# Antibody variants against a helix-hairpin-helix protein

The target is a protein containing a class 1 helix-hairpin-helix DNA-binding motif. The site is a largely helical patch with adjoining loops, where charged side chains surround a tyrosine and a methionine.

Target sequence: MKKLKYSILAAAFCMLPVTLTYANVDTSAITQQVKQAALNINTADVSQLSKLPGIGKKKAQAIIDYREAKGNFTSLEDLKMVKGIGKKLAAKLEGKVSF

Starting antibody Fv: VH: EVQLVQSGAEVKKPGESLKISCKGSGYTFTEYFIGWVRQMPGKGLEWMGYINPDNGLARYSEKFKVQVTISADKSISTAYLQWSSLKASDTAMYYCARDMIEGKYPGAMDVWGQGTLVTVSS VL: DIVMTQTPLSLSVTPGQPASISCRSSQSLLNNRGKNDLHWYLQKPGQSPQLLIYEASKRASGVPDRFSGSGSGTDFTLKISRVEAEDVGVYYCMQTYAFPDTFGQGTKVEIK

Every structure and binding effect described here is computed, and none is measured. Antibody residues carry H: for the heavy chain or L: for the light chain, target residues have no prefix, and numbering runs sequentially along each chain.

In the starting model, CDR-H1 and CDR-H2 face Tyr66 and Met81, both third CDRs meet Lys70, and CDR-L1 lies beside Asp65 and Glu68. Each design is made from, and compared with, the best so far, called the incumbent.

## The surface around Tyr66 and Lys70

How does H:Tyr50→Trp affect recognition of the target? Predicted recognition suffers. This CDR-H2 tyrosine hydrogen-bonds to Tyr66 and rests against Lys70 and Met81. Tryptophan touches all three but lacks the hydroxyl and loses the bond, and H:Arg59 also loses its bond to Tyr66. The larger ring seems a poor exchange for these polar contacts.

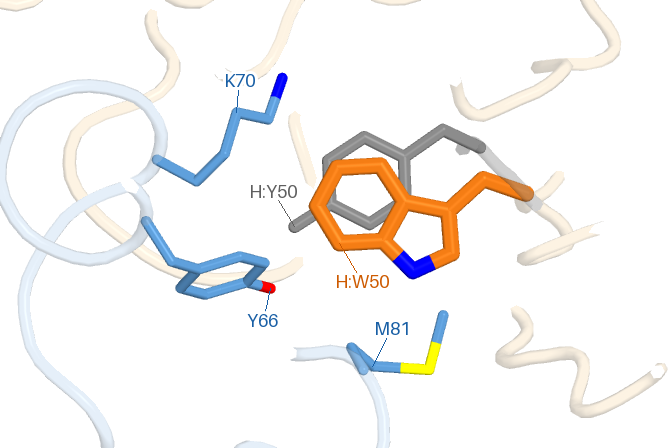
H:Tyr50→Trp, with the old side chain in gray, the new one in orange, and target residues Tyr66, Lys70 and Met81 in blue. These views use one predicted model apiece and draw its polar contacts as dashes; the description keeps to bonds found in a majority of the models.

Are H:Asp99→Gln and H:Glu102→His together likely to harm binding? Yes, the predicted harm is large. In the incumbent's CDR-H3, H:Asp99 forms a salt bridge with Lys70, while H:Glu102 sits near the similarly charged Asp65. The variant cannot be placed reliably on the target, so contacts cannot explain the loss or assign it to either mutation.

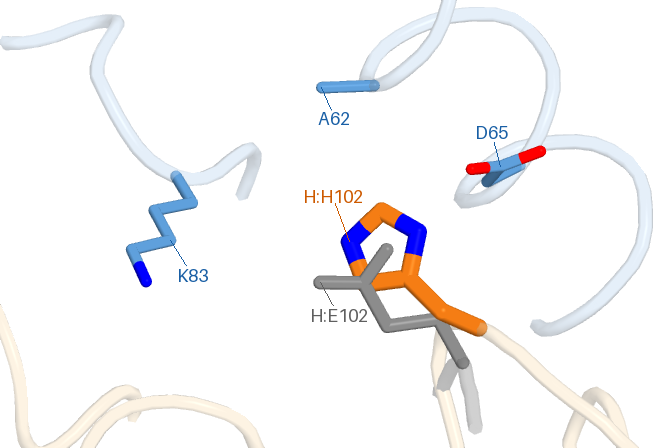
H:Glu102→His, shown with Ala62, Asp65 and Lys83.

Does H:Tyr50→Asp hurt or help? It is predicted to hurt badly, and no dependable bound arrangement emerges. Aspartate is probably too short to reproduce the bond to Tyr66, and it puts a charge where a ring covered Met81 and Lys70. The starting design remains the incumbent.

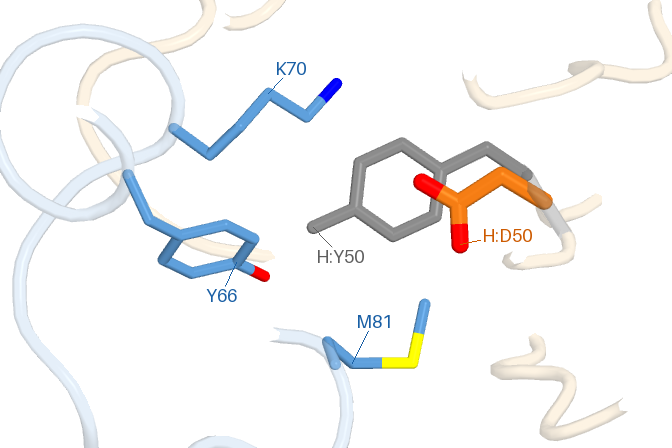
H:Tyr50→Asp, shown with Tyr66, Lys70 and Met81.

## The helix from Asp65 to Ala69

Is H:Pro106→Leu with L:Tyr97→His favourable or unfavourable? Neither: the pair looks neutral in the prediction and is not kept. In CDR-H3, proline only grazes Ala69, whereas leucine lies against Asp65, Glu68 and Ala69. The CDR-L3 histidine, like the tyrosine, makes only glancing contact near Gly71. Hydrogen bonds from H:Gly107 to Lys70 and from L:Asn31 to the Glu68 backbone disappear, perhaps offsetting the added packing.

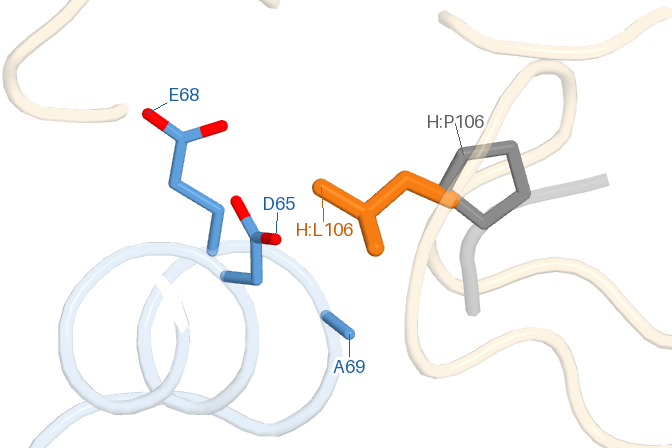
H:Pro106→Leu, shown with Asp65, Glu68 and Ala69.

Does binding rise after L:Asp37→Lys? Yes, predicted binding rises, and this design becomes the incumbent. The CDR-L1 aspartate scarcely reaches Glu68 and Ala69, but the longer lysine donates a hydrogen bond to the Glu68 backbone. A positive charge also plausibly suits this acidic stretch better than a negative one. Several neighbouring contacts shift, so the new bond may be only part of the explanation.

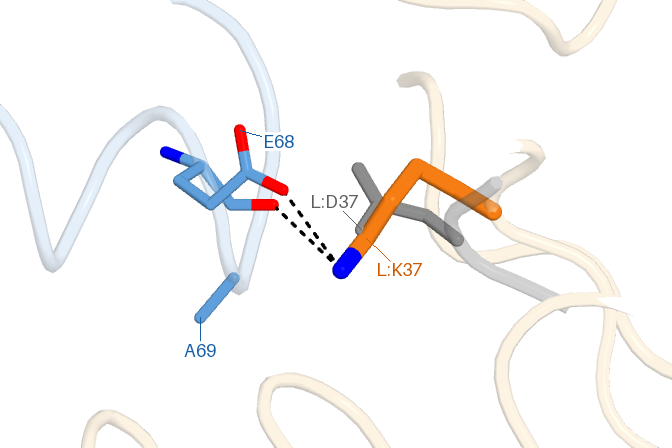
L:Asp37→Lys, shown with Glu68 and Ala69.

Would the H:Pro106→Gln variant outcompete the incumbent? Yes, it is predicted to, and the mutation is carried forward. Where proline only brushes Ala69, glutamine packs against Glu68 and Ala69 and hydrogen-bonds to the Asp65 backbone. The H:Gly107 backbone regains its bond to Lys70, lost in the previous step, and H:Ile101 gains contact with Asp65. A flexible side chain with a polar tip appears to fit well here.

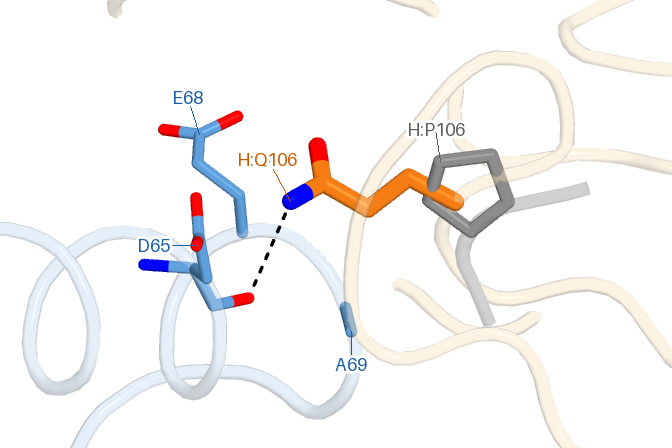
H:Pro106→Gln, shown with Asp65, Glu68 and Ala69.

## CDR-H3 beside Lys70

What do H:Asp99→Asn and H:Gly107→Asn do to recognition? Predicted recognition suffers greatly. Both original residues engage Lys70, the aspartate through a salt bridge and the glycine through its backbone. The variant yields no trustworthy model of the complex. A side chain in place of glycine might distort the loop, but the two effects cannot be separated.

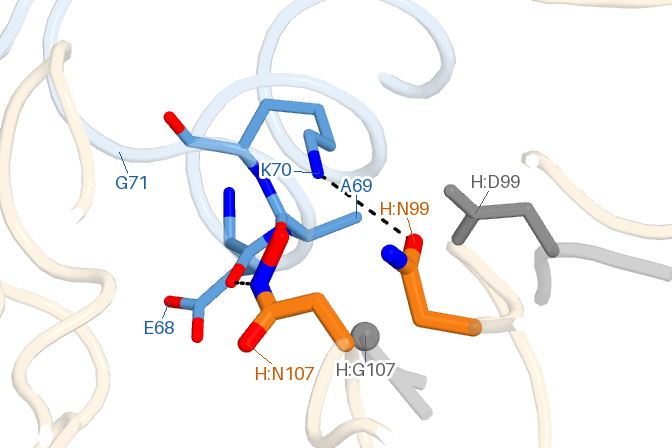
H:Gly107→Asn and H:Asp99→Asn, shown with Glu68, Ala69, Lys70 and Gly71.

Is H:Ile101→Tyr likely to be harmful? Yes, very harmful by prediction. Isoleucine fits against Asp65, Ala69 and Lys70. Tyrosine keeps the first two and reaches Tyr66 and Lys83, but it leaves Lys70, which also loses its bond to H:Gly107. The ring's wider reach apparently comes at the cost of a close local fit.

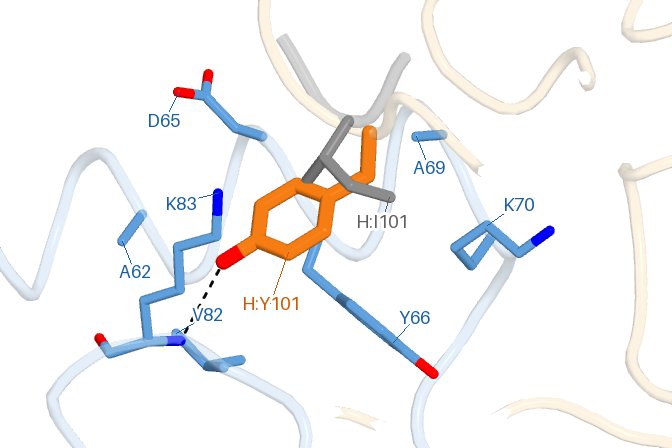
H:Ile101→Tyr, shown with target residues including Asp65, Tyr66, Ala69, Lys70 and Lys83.

## The edge at Met81 and Lys83

Does H:Asn52→Asp help or hurt binding? Neither, according to the prediction, so the incumbent stays. The CDR-H2 asparagine hydrogen-bonds to the Met81 backbone, while aspartate instead forms a salt bridge with Lys83. The H:Thr30 backbone gains a bond to Lys83, and H:Asn55 loses one to the Lys80 backbone. This looks like an even trade.

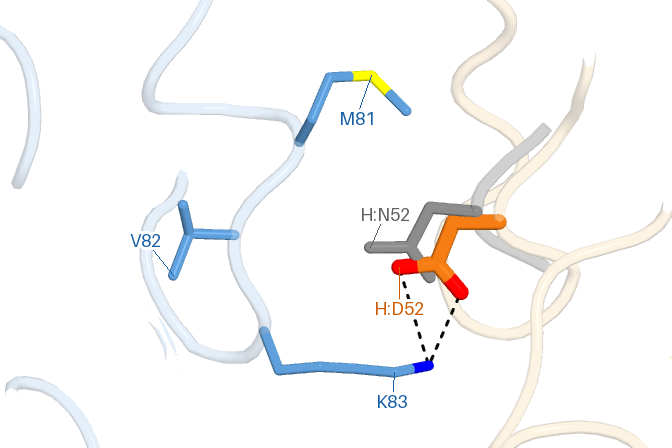
H:Asn52→Asp, shown with Met81, Val82 and Lys83.

Is H:Asn52→Val favourable or unfavourable? It is computed to be about neutral and is not kept. Valine replaces the backbone hydrogen bond with nonpolar contact on Met81, while H:Phe33 and H:Ile101 give up some packing. The asparagine's bond therefore seems dispensable.

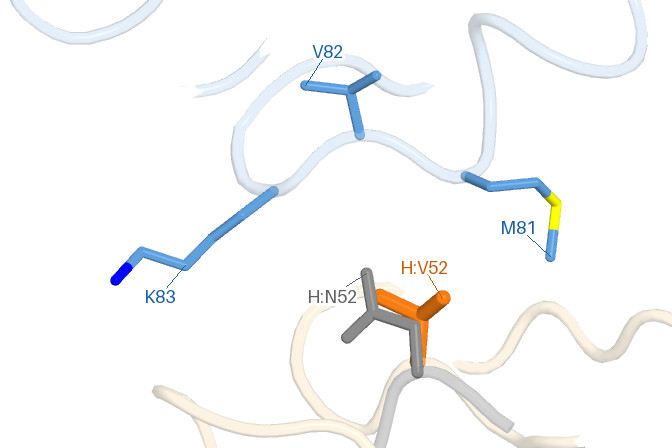
H:Asn52→Val, shown with Met81, Val82 and Lys83.

Does binding rise when H:Asn52→Asp comes with H:Asp99→Ile? Yes, modelled binding rises, and both mutations enter the incumbent. H:Asp52 again exchanges the Met81 bond for a salt bridge to Lys83. H:Ile99 gives up the salt bridge to Lys70 and hardly touches that residue.

Since H:Asn52→Asp alone is neutral, the gain seems to need the isoleucine, by itself or in combination. The contacts do not explain why. One possibility is that burying H:Asp99 costs more in lost hydration than it returns, as Lys70 already has a partner in L:Asp101.

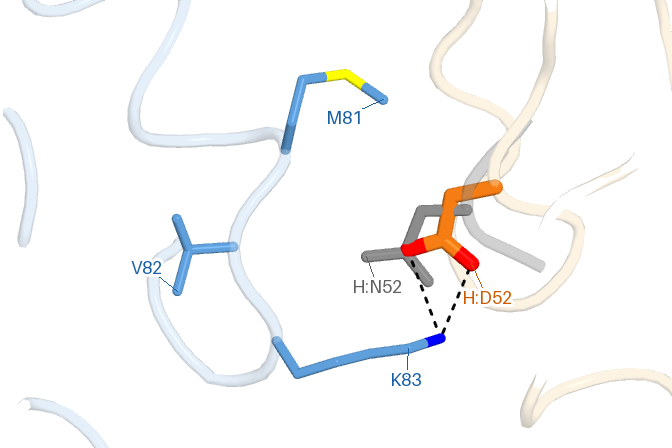
H:Asn52→Asp in the double mutant, shown with Met81, Val82 and Lys83.

Would an H:Asp52→Tyr variant outcompete this incumbent? Plausibly not: they are predicted to be evenly matched, and aspartate stays. Tyrosine lies against Met81 and Lys83, which may compensate for losing both the salt bridge and the H:Thr30 bond to Lys83. This position appears to accept quite different chemistries.

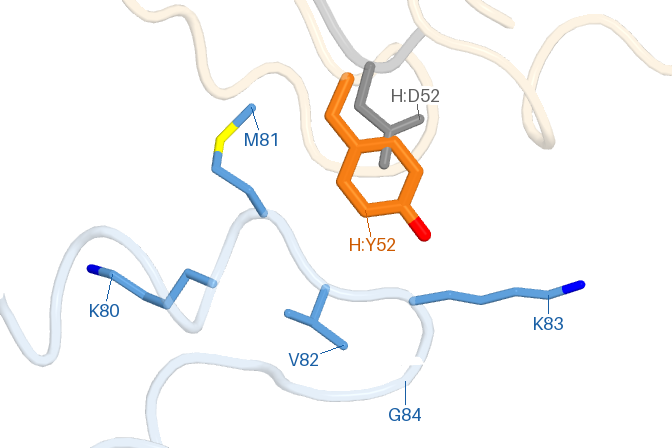
H:Asp52→Tyr, shown with Lys80, Met81, Val82, Lys83 and Gly84.

## The heavy-chain loops across the site

How does recognition respond to H:Asp52→Gln with H:Ile101→His? It drops sharply in the prediction. Glutamine trades the Lys83 salt bridge for a bond to the Met81 backbone. Histidine only skims Asp65 and Ala69, losing the isoleucine's packing there and on Lys70, and the H:Gly107 bond also goes. The tolerance seen at H:52 makes histidine the likelier cause, although this design does not isolate it.

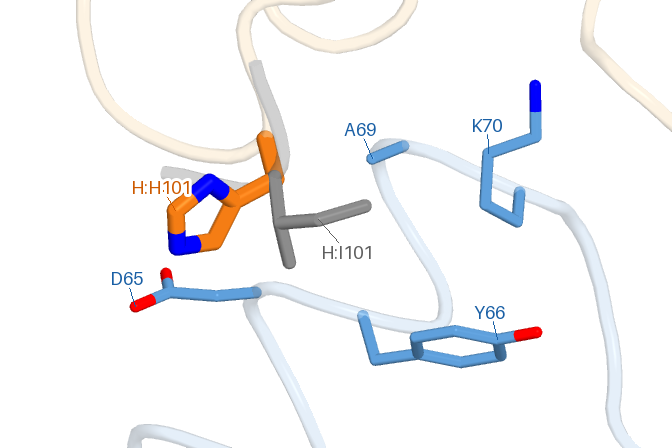
H:Ile101→His, shown with Asp65, Tyr66, Ala69 and Lys70.

Is H:Gly107→Ala likely to harm binding? Yes, a large loss is predicted. Alanine gains contact with Ala69, but the backbone hydrogen bond to Lys70 disappears. Glycine permits close approaches and backbone angles that other residues resist, so even a methyl group may push this part of CDR-H3 out of position.

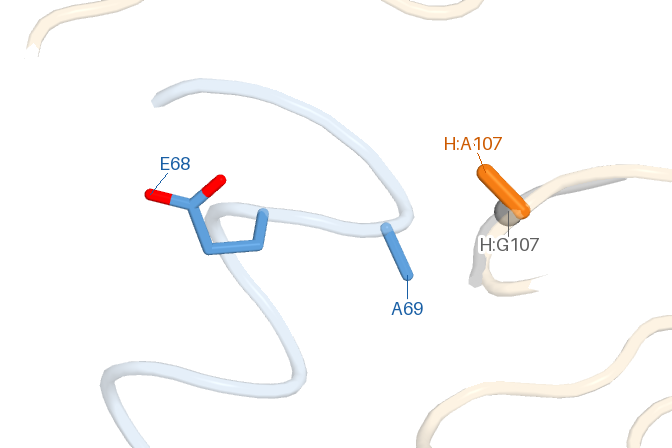
H:Gly107→Ala, shown with Glu68 and Ala69.

Do H:Phe33→Leu and H:Asp52→Glu together hurt or help? They hurt predicted binding. The CDR-H1 phenylalanine covers Tyr66 and Met81, whereas leucine touches Lys70 instead. Glutamate keeps the negative charge but rests on Met81 without bridging to Lys83, and H:Arg59 loses its bond to Tyr66. Poorer enclosure of Tyr66 is a plausible cause, though either mutation could contribute.

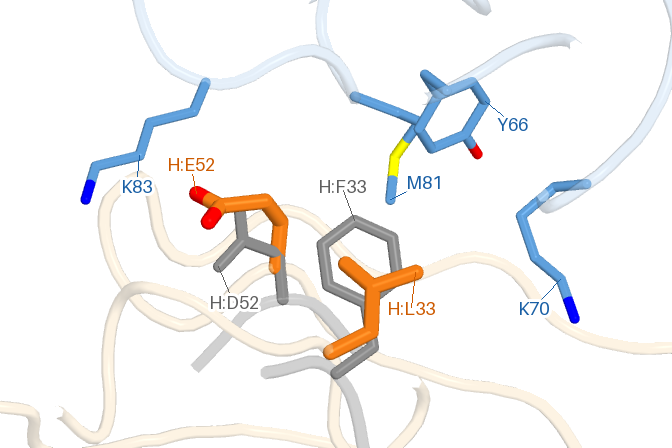
H:Phe33→Leu and H:Asp52→Glu, shown with Tyr66, Lys70, Met81 and Lys83.

Is H:Ile101→Lys favourable or unfavourable? It is computed to be strongly unfavourable. Lysine forms no salt bridge with nearby Asp65, and faint contact with Asp65 and Ala69 is all that remains of the isoleucine's packing. Lys83 also loses its links to H:Thr30 and H:Asp52. A long, charged chain seems a poor substitute for a compact hydrophobic one beside Lys70.

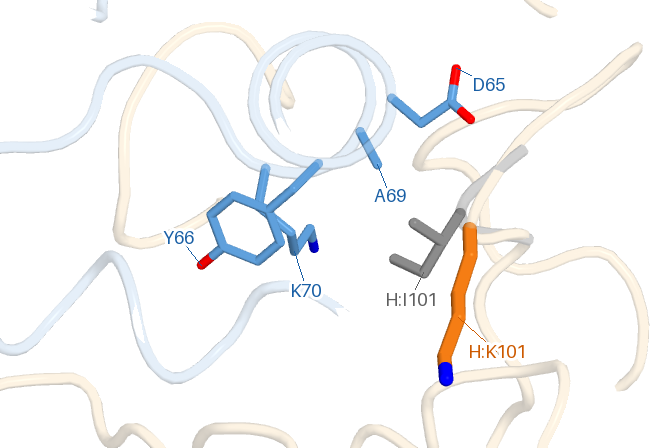
H:Ile101→Lys, shown with Asp65, Tyr66, Ala69 and Lys70.

Does binding rise after H:Asp54→Gly with H:Gln106→Tyr? No, predicted binding falls steeply. Glycine removes a CDR-H2 salt bridge to Lys83 and makes no lasting contact. Tyrosine still covers Glu68 and Ala69, but bonds to the Asp65 side chain instead of its backbone, and H:Gly107 loses its bond to Lys70. Both ends of the site change, so neither mutation can take the blame alone.

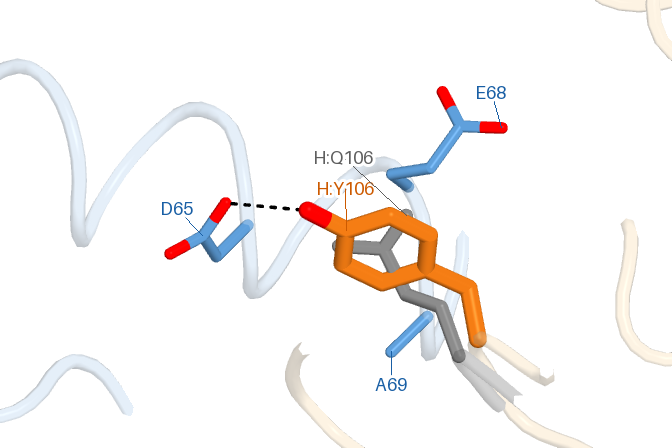
H:Gln106→Tyr, shown with Asp65, Glu68 and Ala69.

Would the H:Gln106→Leu variant outcompete the incumbent? No, it is expected to lose by a wide margin. Leucine retains contact with Glu68 and Ala69, but its side chain cannot hydrogen-bond to the Asp65 backbone. H:Ile101 also loses its packing on Asp65 and Ala69, and H:Glu102 its packing on Asp65. This suggests that the glutamine's amide helps seat the surrounding loop.

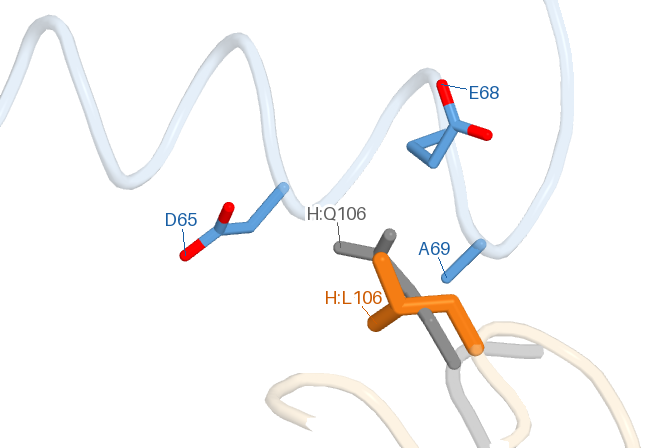
H:Gln106→Leu, shown with Asp65, Glu68 and Ala69.

## The whole interface

The best design overall carries L:Asp37→Lys, H:Pro106→Gln, H:Asn52→Asp and H:Asp99→Ile. It is predicted to bind far better than the starting design, and its interface is modelled with confidence.

Final sequence: VH: EVQLVQSGAEVKKPGESLKISCKGSGYTFTEYFIGWVRQMPGKGLEWMGYIDPDNGLARYSEKFKVQVTISADKSISTAYLQWSSLKASDTAMYYCARIMIEGKYQGAMDVWGQGTLVTVSS VL: DIVMTQTPLSLSVTPGQPASISCRSSQSLLNNRGKNKLHWYLQKPGQSPQLLIYEASKRASGVPDRFSGSGSGTDFTLKISRVEAEDVGVYYCMQTYAFPDTFGQGTKVEIK

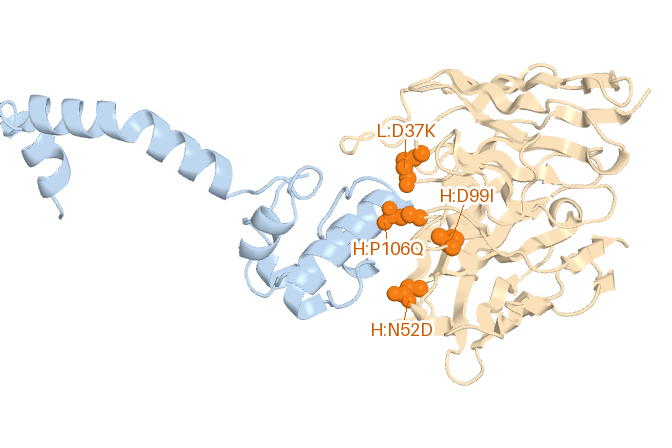
The final complex, with the target in pale blue, the binder in pale orange and the side chains that differ from the start as orange spheres.

Along the helix from Asp65 to Lys70, the predictions favour a closely fitted CDR-H3: a compact, branched hydrophobic residue at H:101, a glutamine at H:106 that reaches the target backbone, and glycine at H:107. Beside Glu68, they prefer lysine to aspartate at L:37. Lys70 keeps an acidic partner in L:Asp101, while H:99 does better as isoleucine, at least alongside H:Asp52.

Around Tyr66 and Met81, the predictions favour tyrosine at H:50, which supplies both a ring and a hydroxyl. They also support keeping H:Phe33 there and H:Asp54 near Lys83, although that evidence comes from paired mutations. H:Leu57 and H:Arg59 add packing and, for the arginine, a salt bridge to Asp78, but neither is varied. H:52 is permissive, with asparagine, aspartate, valine and tyrosine faring similarly.

The changes to avoid are tryptophan or aspartate at H:50, a large ring or a positive charge at H:101, leucine in place of H:Gln106, and even a small side chain at H:107. Across this site, the predictions favour side chains that preserve the fit of neighbouring residues over those that simply touch more of the target.